Scientist: The target is a SecDF P1 head subdomain domain-containing protein from Tsukamurella, possibly just one domain of it: MGRRSVRVLGVAAMIAAATATTAYQGVAHGEPVTAPQVPQVRLVTSAVPTTPEQCQKGGPAATEPARICDTAGRFLYAVAPSVTRTPVKRASAFLPQNQNRWAVTLELADPDAKAVADLTARNVGKRIAIVIGGRVVSAPTVADRITGGRLLVTGDFDEKSAKDLAHRLQPS

The starting binder is a nanobody: QLQLVESGGGLVQAGGSMRLSCAASFNIIDYLMGWHRQAPGKQRELVAKILKRYIKYADSVKGRFTISRDNTKNTVYLQMNSLKVEDTAVYYCAAEETDEPREYWGQGTQVTVSS

The predicted pose of the binder on its target:
């Protein structure tokens, strides 16, 4: 167990938001319309310990090899280009039976499901990284070809964080 | 508390056989389980690892050693046949999380192969 501690944001909730006023008024604010995030699935070529401070640089393109930190800033992953290109058909948060950590299931669109099946068939015993929002959220070792187009994303999720992730990935 | 406890080590004559066991205090089905060894004056090296149906061996032990698991007992085994003096080492059980490269280690068991 490293000496990593949760960085407590030093100024909790007491920062009055100094917001720039917008030039346009009178529109009722509903939930913004945003495109769903596209999860990347990328072969891991190496992983090394790191610190959150070392994760402040770089913005990887999905089409190029990259070095991407996990969400906690504990590991830096060298990764191949993503094999996925489209939003998932469905993302669902759930609490697996007999577990205290939430998980997210991703149902991939058919072309991406085929690409992931092909990738995992060729890379049994290697890690794949699931990259969402520019961070590696999970980097499982491939035990077998993944068929059926469903990925299980595990990590340090609680109910809120798993549901928020599923919402950001959900189409429409 | 995650714990791994090795057993089955000892003294064996060259050409002989020995089986090591590694009992886990936790469900091992989703862990990459492995055996490593460290001979005197050498760096620790992989011997074998297993995750579900995936198995990998070091070249130096292929054909002589077999890794297996019993998920109902949360136990991993290393069957070592045709032992050589160079197999003399402390053997460690390891478990690696499937979601990140974090490892847990047992305390080791000594295997001594006499000529």
């Amino acid at each position: 167990m490293g000496r990593r501690s949760v960085r407590v944001l030093g100024v909790a909730a007491m920062i009055a938001a100094a917001t720039a006023t917008t030039a346009y008024q009178g529109v009722a604010h509903g939930e913004p319309v945003t495109a769903p995030q596209v999860p990347q699935v990328r072969l891991v070529t190496s992983a090394v310990p790191t610190t959150p401070e070392q994760c402040q640089k770089g913005g990887p393109a999905a089409t190029e090899p990259a070095r991407i930190c996990d969400t906690a800033g504990r590991f830096l992953y060298a990764v191949a280009p993503s094999v996925t290109r489209t939003p998932v058909k469905r993302a669902s948060a759930f609490l697996p039976q007999n577990q205290n950590r939430w998980a997210v299931t991703l149902e991939l669109a058919d072309p991406d499901a085929k690409a992931v099946a092909d990738l995992t068939a060729r890379n049994v015993g290697k890690r794949i990284a699931i990259v969402i929002g520019g961070r590696v959220v999970s980097a499982p070792t491939v035990a077998d070809r993944i068929t059926g187009g469903r990925l299980l994303v595990t990590g340090d999720f609680d109910e809120k964080s798993a549901k928020d992730l599923a919402h950001r990935l959900q189409p429409s | 508390q995650l714990q791994l406890v090795e057993s089955g080590g000892g003294l064996v004559q060259a050409g002989g056989s020995m089986r090591l066991s590694c009992a886990a205090s936790f469900n091992i089905i989703d862990y990459l389980m492995g055996w490593h060894r460290q001979a005197p004056g050498k760096q620790r090296e992989l011997v074998a690892k297993i995750l579900k149906r995936y198995i990998k061996y070091a070249d130096s032990v292929k054909g002589r050693f077999t890794i297996s698991r019993d998920n109902t007992k949360n136990t991993v085994y290393l069957q070592m046949n045709s032992l050589k003096v160079e197999d003399t080492a402390v053997y460690y059980c390891a478990a690696e999380e499937t979601d990140e490269p974090r490892e847990y280690w047992g305390q080791g068991t000594q295997v001594t192969v006499s000529s």

Where do they meet?

Colleague: Structures and outcomes here are computed rather than measured, with each verdict on binding drawn from a predicted interface. Numbering is sequential along each chain, without an antibody scheme. The binder's CDR3, from E96 to R102, lies against target R127, reaching the aromatic F75 and Y77, nearby R74, and the stretch around S138 and A139. Binder CDR2, from L51 to Y54, meets target V124, G125, T141, A143 and D144.

Scientist: What does T98S do in the binder's CDR3?

Colleague: T98 hydrogen-bonds through its backbone to target R127. The mutation is predicted to be beneficial and is carried forward. S98 keeps that bond and adds a backbone-to-backbone bond with target T141. Dropping threonine's methyl group may let the loop settle more easily.

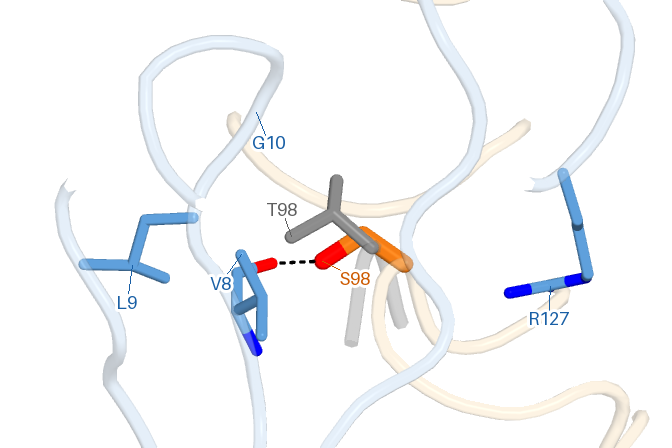
T98S near target R127, with the old side chain gray, the new one orange and target residues blue. In every panel, a dashed line is a polar contact in that particular model; a bond that most other predictions lack is treated as absent in the text.

Scientist: And S98T together with D99N?

Colleague: S98 bonds to target R127 and T141, while D99 touches target V6 and pairs with the backbone of A139. The candidate is predicted to be neutral and is not kept. T98 retains both bonds, so the T141 bond does not require serine. N99 keeps the backbone pairing and hydrogen-bonds to target S138 and T154, with no net gain.

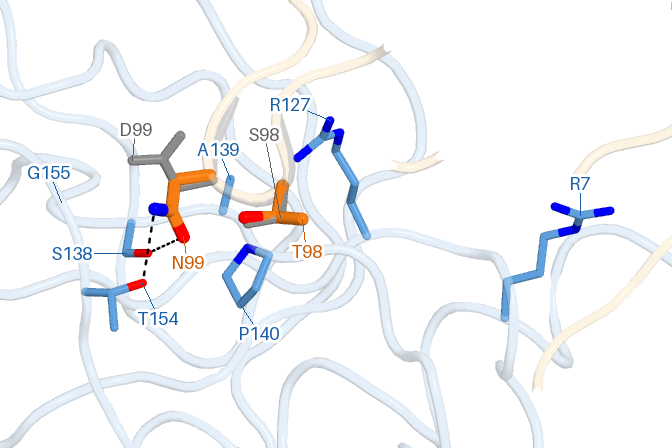
S98T and D99N near target R127, S138, A139 and T154.

Scientist: What about D30L in CDR1 with K52I in CDR2?

Colleague: D30 has no steady partner, and K52 rests against target A143. Computed binding goes down sharply, and no reliable bound arrangement emerges. Trading two charges for hydrophobic side chains may disturb the loops, but the effects cannot be separated.

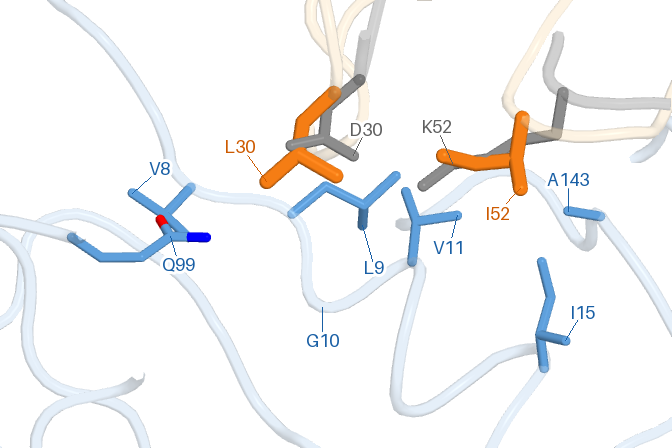
D30L and K52I with target Q99 and A143.

Scientist: How does P101S fare on its own?

Colleague: Binder P101 nestles against target F75, Y77 and R127. Serine is predicted to be strongly deleterious, leaving the binder's placement uncertain. Proline probably supplies both a nonpolar ring for the aromatic patch and a restrained backbone, and serine offers neither.

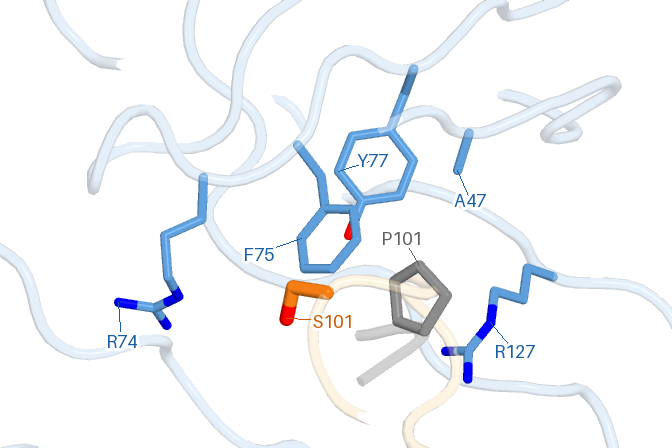
P101S laid onto the earlier design's pose, beside target F75, Y77 and R127.

Scientist: Suppose the candidate carries E100W and P101W.

Colleague: E100 forms a salt bridge with target R74, touches F75 and bonds through its backbone to R127, though it sits near the like-charged D70. P101 occupies the aromatic patch. Computed binding falls steeply, with no dependable complex to inspect. Two bulky rings may crowd this turn, although losing proline could be enough.

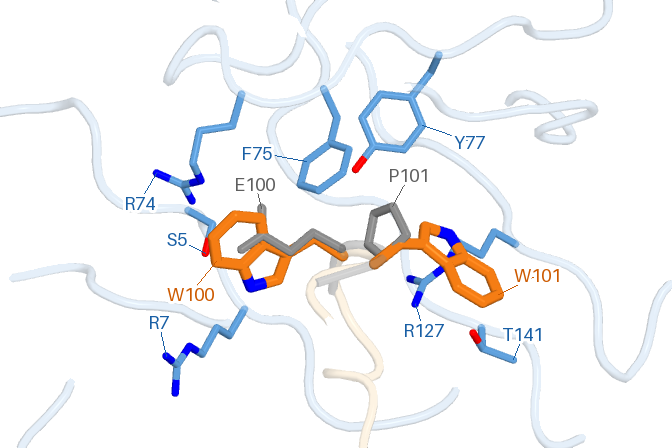
E100W and P101W laid onto the earlier design's pose, near target R74, F75 and Y77.

Scientist: What happens with Y54F and R102H?

Colleague: Y54 lies against target V124, G125 and A143, while R102 only grazes target F75. The pair is predicted to be highly deleterious, and the binder finds no convincing position. The tyrosine hydroxyl or the arginine could matter, but the contacts do not say which.

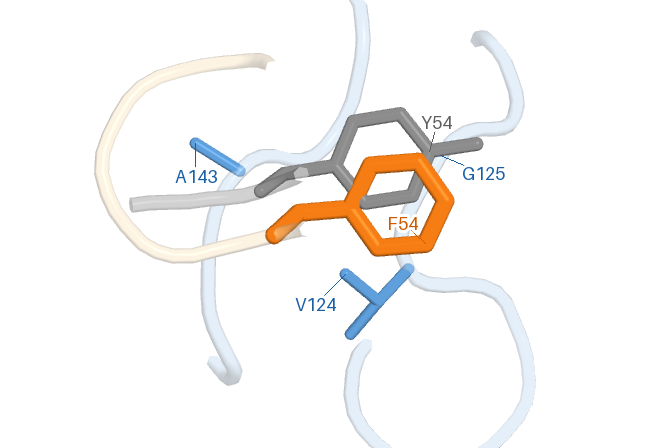
Y54F beside target V124, G125 and A143.

Scientist: And Y54H with E100Y?

Colleague: Y54 covers that same patch around target V124, and E100 pairs with target R74. Computed binding drops a long way, without a trustworthy model of the complex. A smaller, more polar ring might cover the patch poorly, and tyrosine cannot make the salt bridge, but neither mutation is isolated.

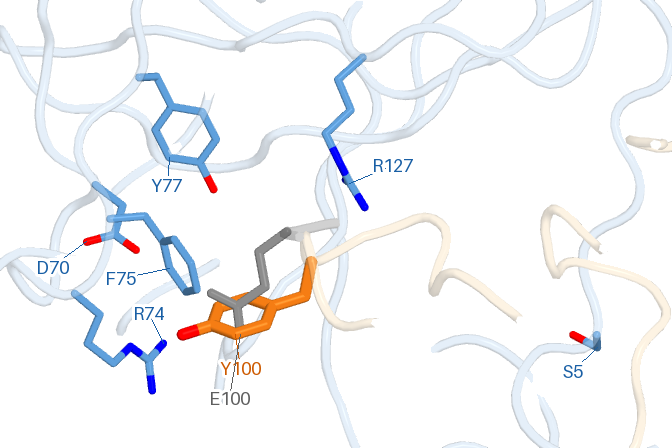
E100Y among target D70, R74, F75 and R127.

Scientist: What comes of S98T with R102Y?

Colleague: S98 makes its backbone bonds to target R127 and T141, and R102 brushes target F75. This is predicted to be strongly deleterious, with the binding geometry unresolved. Both candidates replacing R102 fare badly, so it may support the loop, though each carries another mutation.

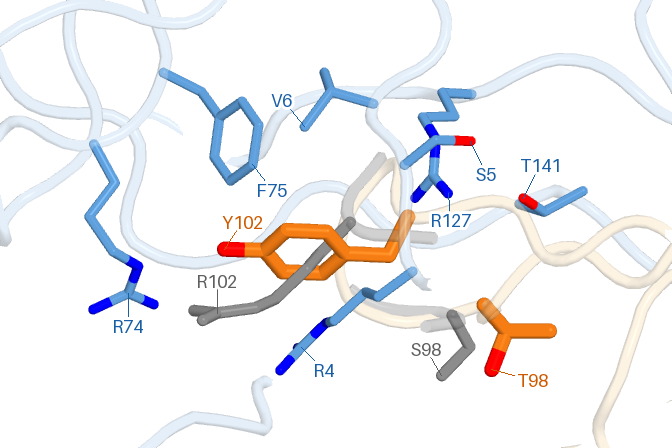
S98T and R102Y with target R74, F75, R127 and T141.

Scientist: How about Y31F with S98T?

Colleague: Y31, in CDR1, has no lasting target contact, while S98 has its two backbone bonds. Computed binding goes down. F31 also lacks a steady partner, and T98 keeps the bond to target R127 but loses T141. Undoing the earlier serine mutation may account for the decline.

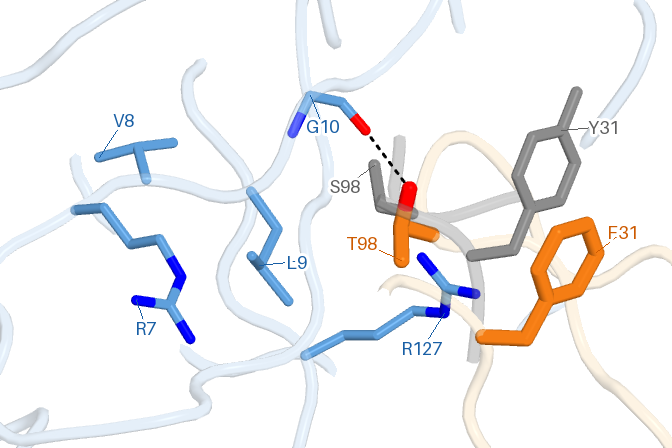
Y31F and S98T with target V8, L9 and R127.

Scientist: What does P101T give?

Colleague: It replaces the proline lying on target F75, Y77 and R127. Computed binding goes down heavily, and no clear docking arrangement remains. Threonine's extra methyl does not make up for what serine lacks, which suggests that the proline ring itself matters.

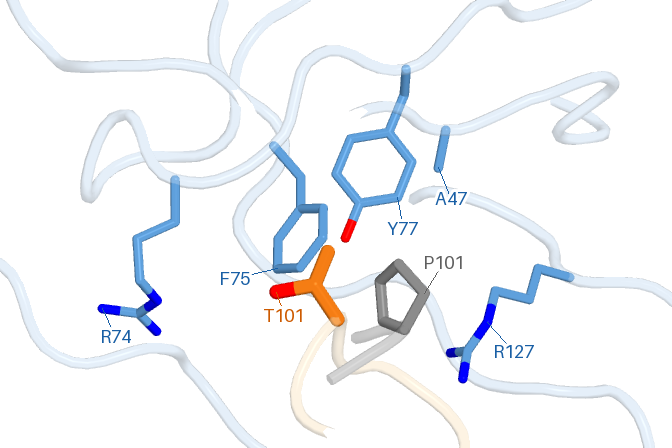
P101T laid onto the earlier design's pose, near target F75, Y77 and R127.

Scientist: And D99N combined with E100R?

Colleague: D99 touches target V6 and bonds to the A139 backbone, and E100 sits near both R74 and D70 of the target. The pair is predicted to be beneficial and joins S98 in the best design so far. The binder shifts, N99 keeps the A139 bond, and R100 retains the backbone bond to target R127 while forming a salt bridge with D156. Either that bridge or removing the charge at binder position 99 could help.

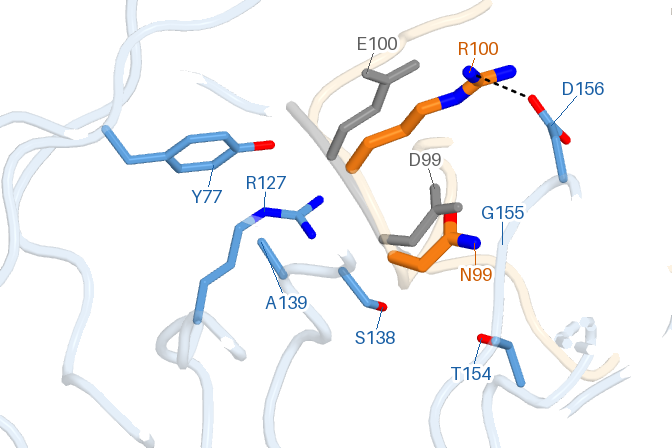
D99N and E100R near target R127, A139 and D156.

Scientist: What if R100E is then made alone?

Colleague: R100 holds that bridge to target D156 and the bond to R127. The reversal is predicted to be neutral, so R100 stays. The binder shifts again, E100 regains target R74 and F75, and N99 now rests on target T154. Either charge apparently finds a partner, which points to D99N as the likelier source of the previous gain.

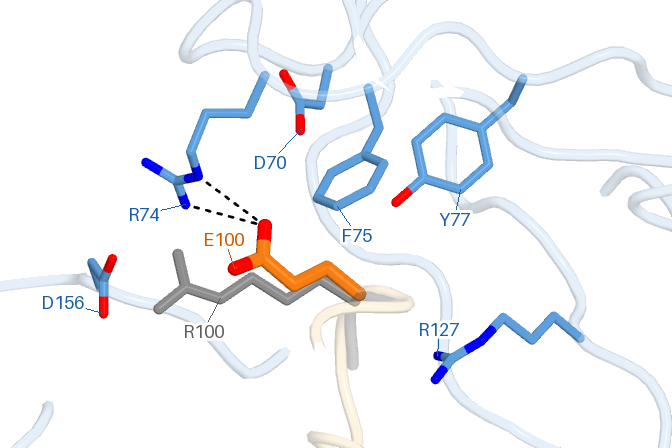
R100E with target D70, R74, F75 and D156.

Scientist: What is the effect of E96P?

Colleague: E96 forms a salt bridge with target R127. Proline here is predicted to be severely deleterious, and the complex cannot be modelled with confidence. It removes the charge and restricts the backbone, and either change could unsettle CDR3 around that arginine.

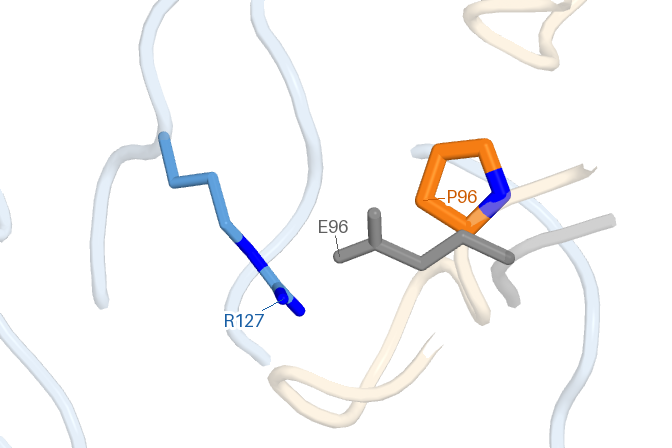
E96P beside target R127.

Scientist: How do D30E and N99W fare together?

Colleague: D30 has no steady contact, and N99 makes only its backbone bond to target A139. Computed binding goes up sharply, making this the best design so far. In a shifted pose, W99 keeps that bond and spreads over target R101, T154, G155 and D156. E30 touches target T154, and binder N27 gains a hydrogen bond to the backbone of target N98. The broad indole ring plausibly covers surface that asparagine leaves open, though E30 may contribute.

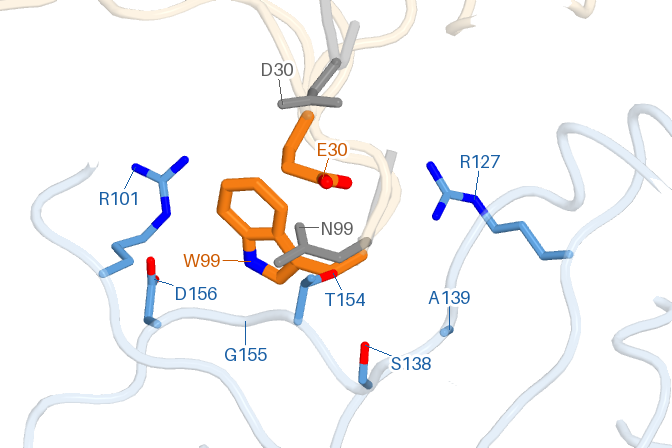
D30E and N99W near target R101, T154, G155 and D156.

Scientist: From there, what about S98T with W99H?

Colleague: S98 bonds to target R127 and T141, and W99 covers target R101 and T154 through D156. The candidate is predicted to be strongly deleterious. The backbone bonds at both positions survive, but the H99 ring reaches only target T154 and G155. Reduced coverage is a likely cause, with threonine possibly adding to it.

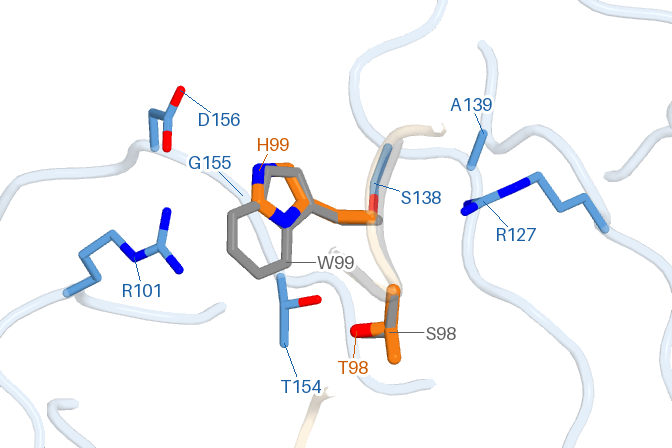
S98T and W99H with target R101, R127, T154 and G155.

Scientist: And W99E by itself?

Colleague: W99 has that same broad footprint, plus its bond to target A139. Computed binding goes down steeply. E99 retains only the backbone bond, and binder N27 loses its link to target N98. This isolates position 99: the lost packing probably matters, and a negative charge near target D156 may also hurt.

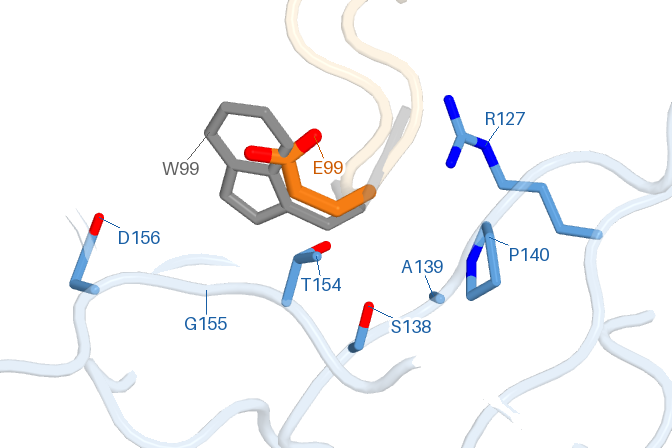
W99E near target A139, T154, G155 and D156.

Scientist: What does S98T with W99N do?

Colleague: S98 again starts with its bonds to target R127 and T141, and W99 with the surface around target G155. The pair is predicted to be deleterious by a wide margin. Both positions keep their backbone bonds and N99 hydrogen-bonds to target T154, but the ring's packing and the bond from binder N27 disappear. A small polar contact seems a poor substitute for the indole, although S98T may share the cost.

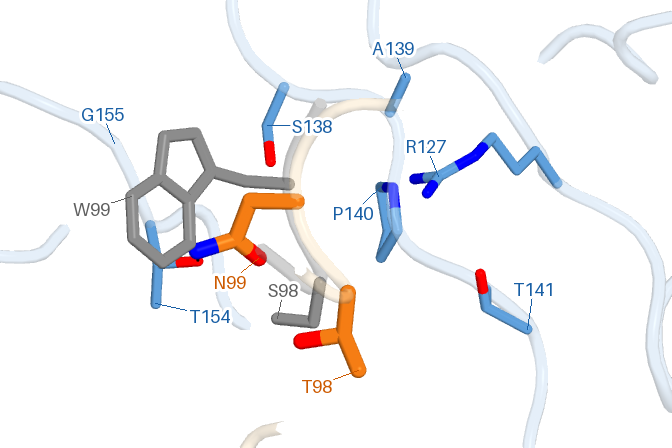
S98T and W99N with target R127, A139, T141 and T154.

Scientist: Which design ranks highest overall?

Colleague: The one carrying D30E, T98S, D99W and E100R relative to the start. Its modelled interface is confident, and its predicted binding is far better than the starting design's: QLQLVESGGGLVQAGGSMRLSCAASFNIIEYLMGWHRQAPGKQRELVAKILKRYIKYADSVKGRFTISRDNTKNTVYLQMNSLKVEDTAVYYCAAEESWRPREYWGQGTQVTVSS

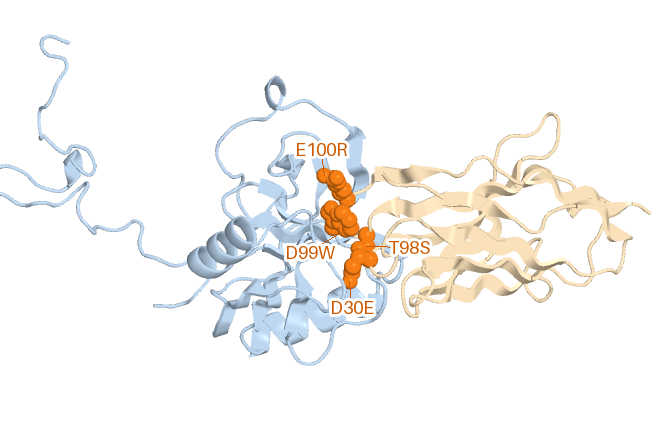
The final complex, with the target pale blue, the binder pale orange and side chains that differ from the start as orange spheres.

Scientist: So what does this target want from a binder?

Colleague: The predictions favor a CDR3 whose backbone bonds to target R127, A139 and T141. Among binder side chains, they favor glutamate at 96 to pair with target R127, a small serine at 98, tryptophan at 99 to cover the surface around target G155, and proline at 101 against target F75 and Y77. Position 100 accepts arginine or glutamate, at least alongside N99, each finding its own salt bridge. E30 is retained, but its separate contribution is unknown.

They disfavor proline at 96, smaller or acidic replacements for W99, and small polar residues at 101. Aromatics at 100 and changes to binder K52, Y54 or R102 accompany large predicted losses only in paired mutations, so avoiding them is a precaution supported by less direct evidence.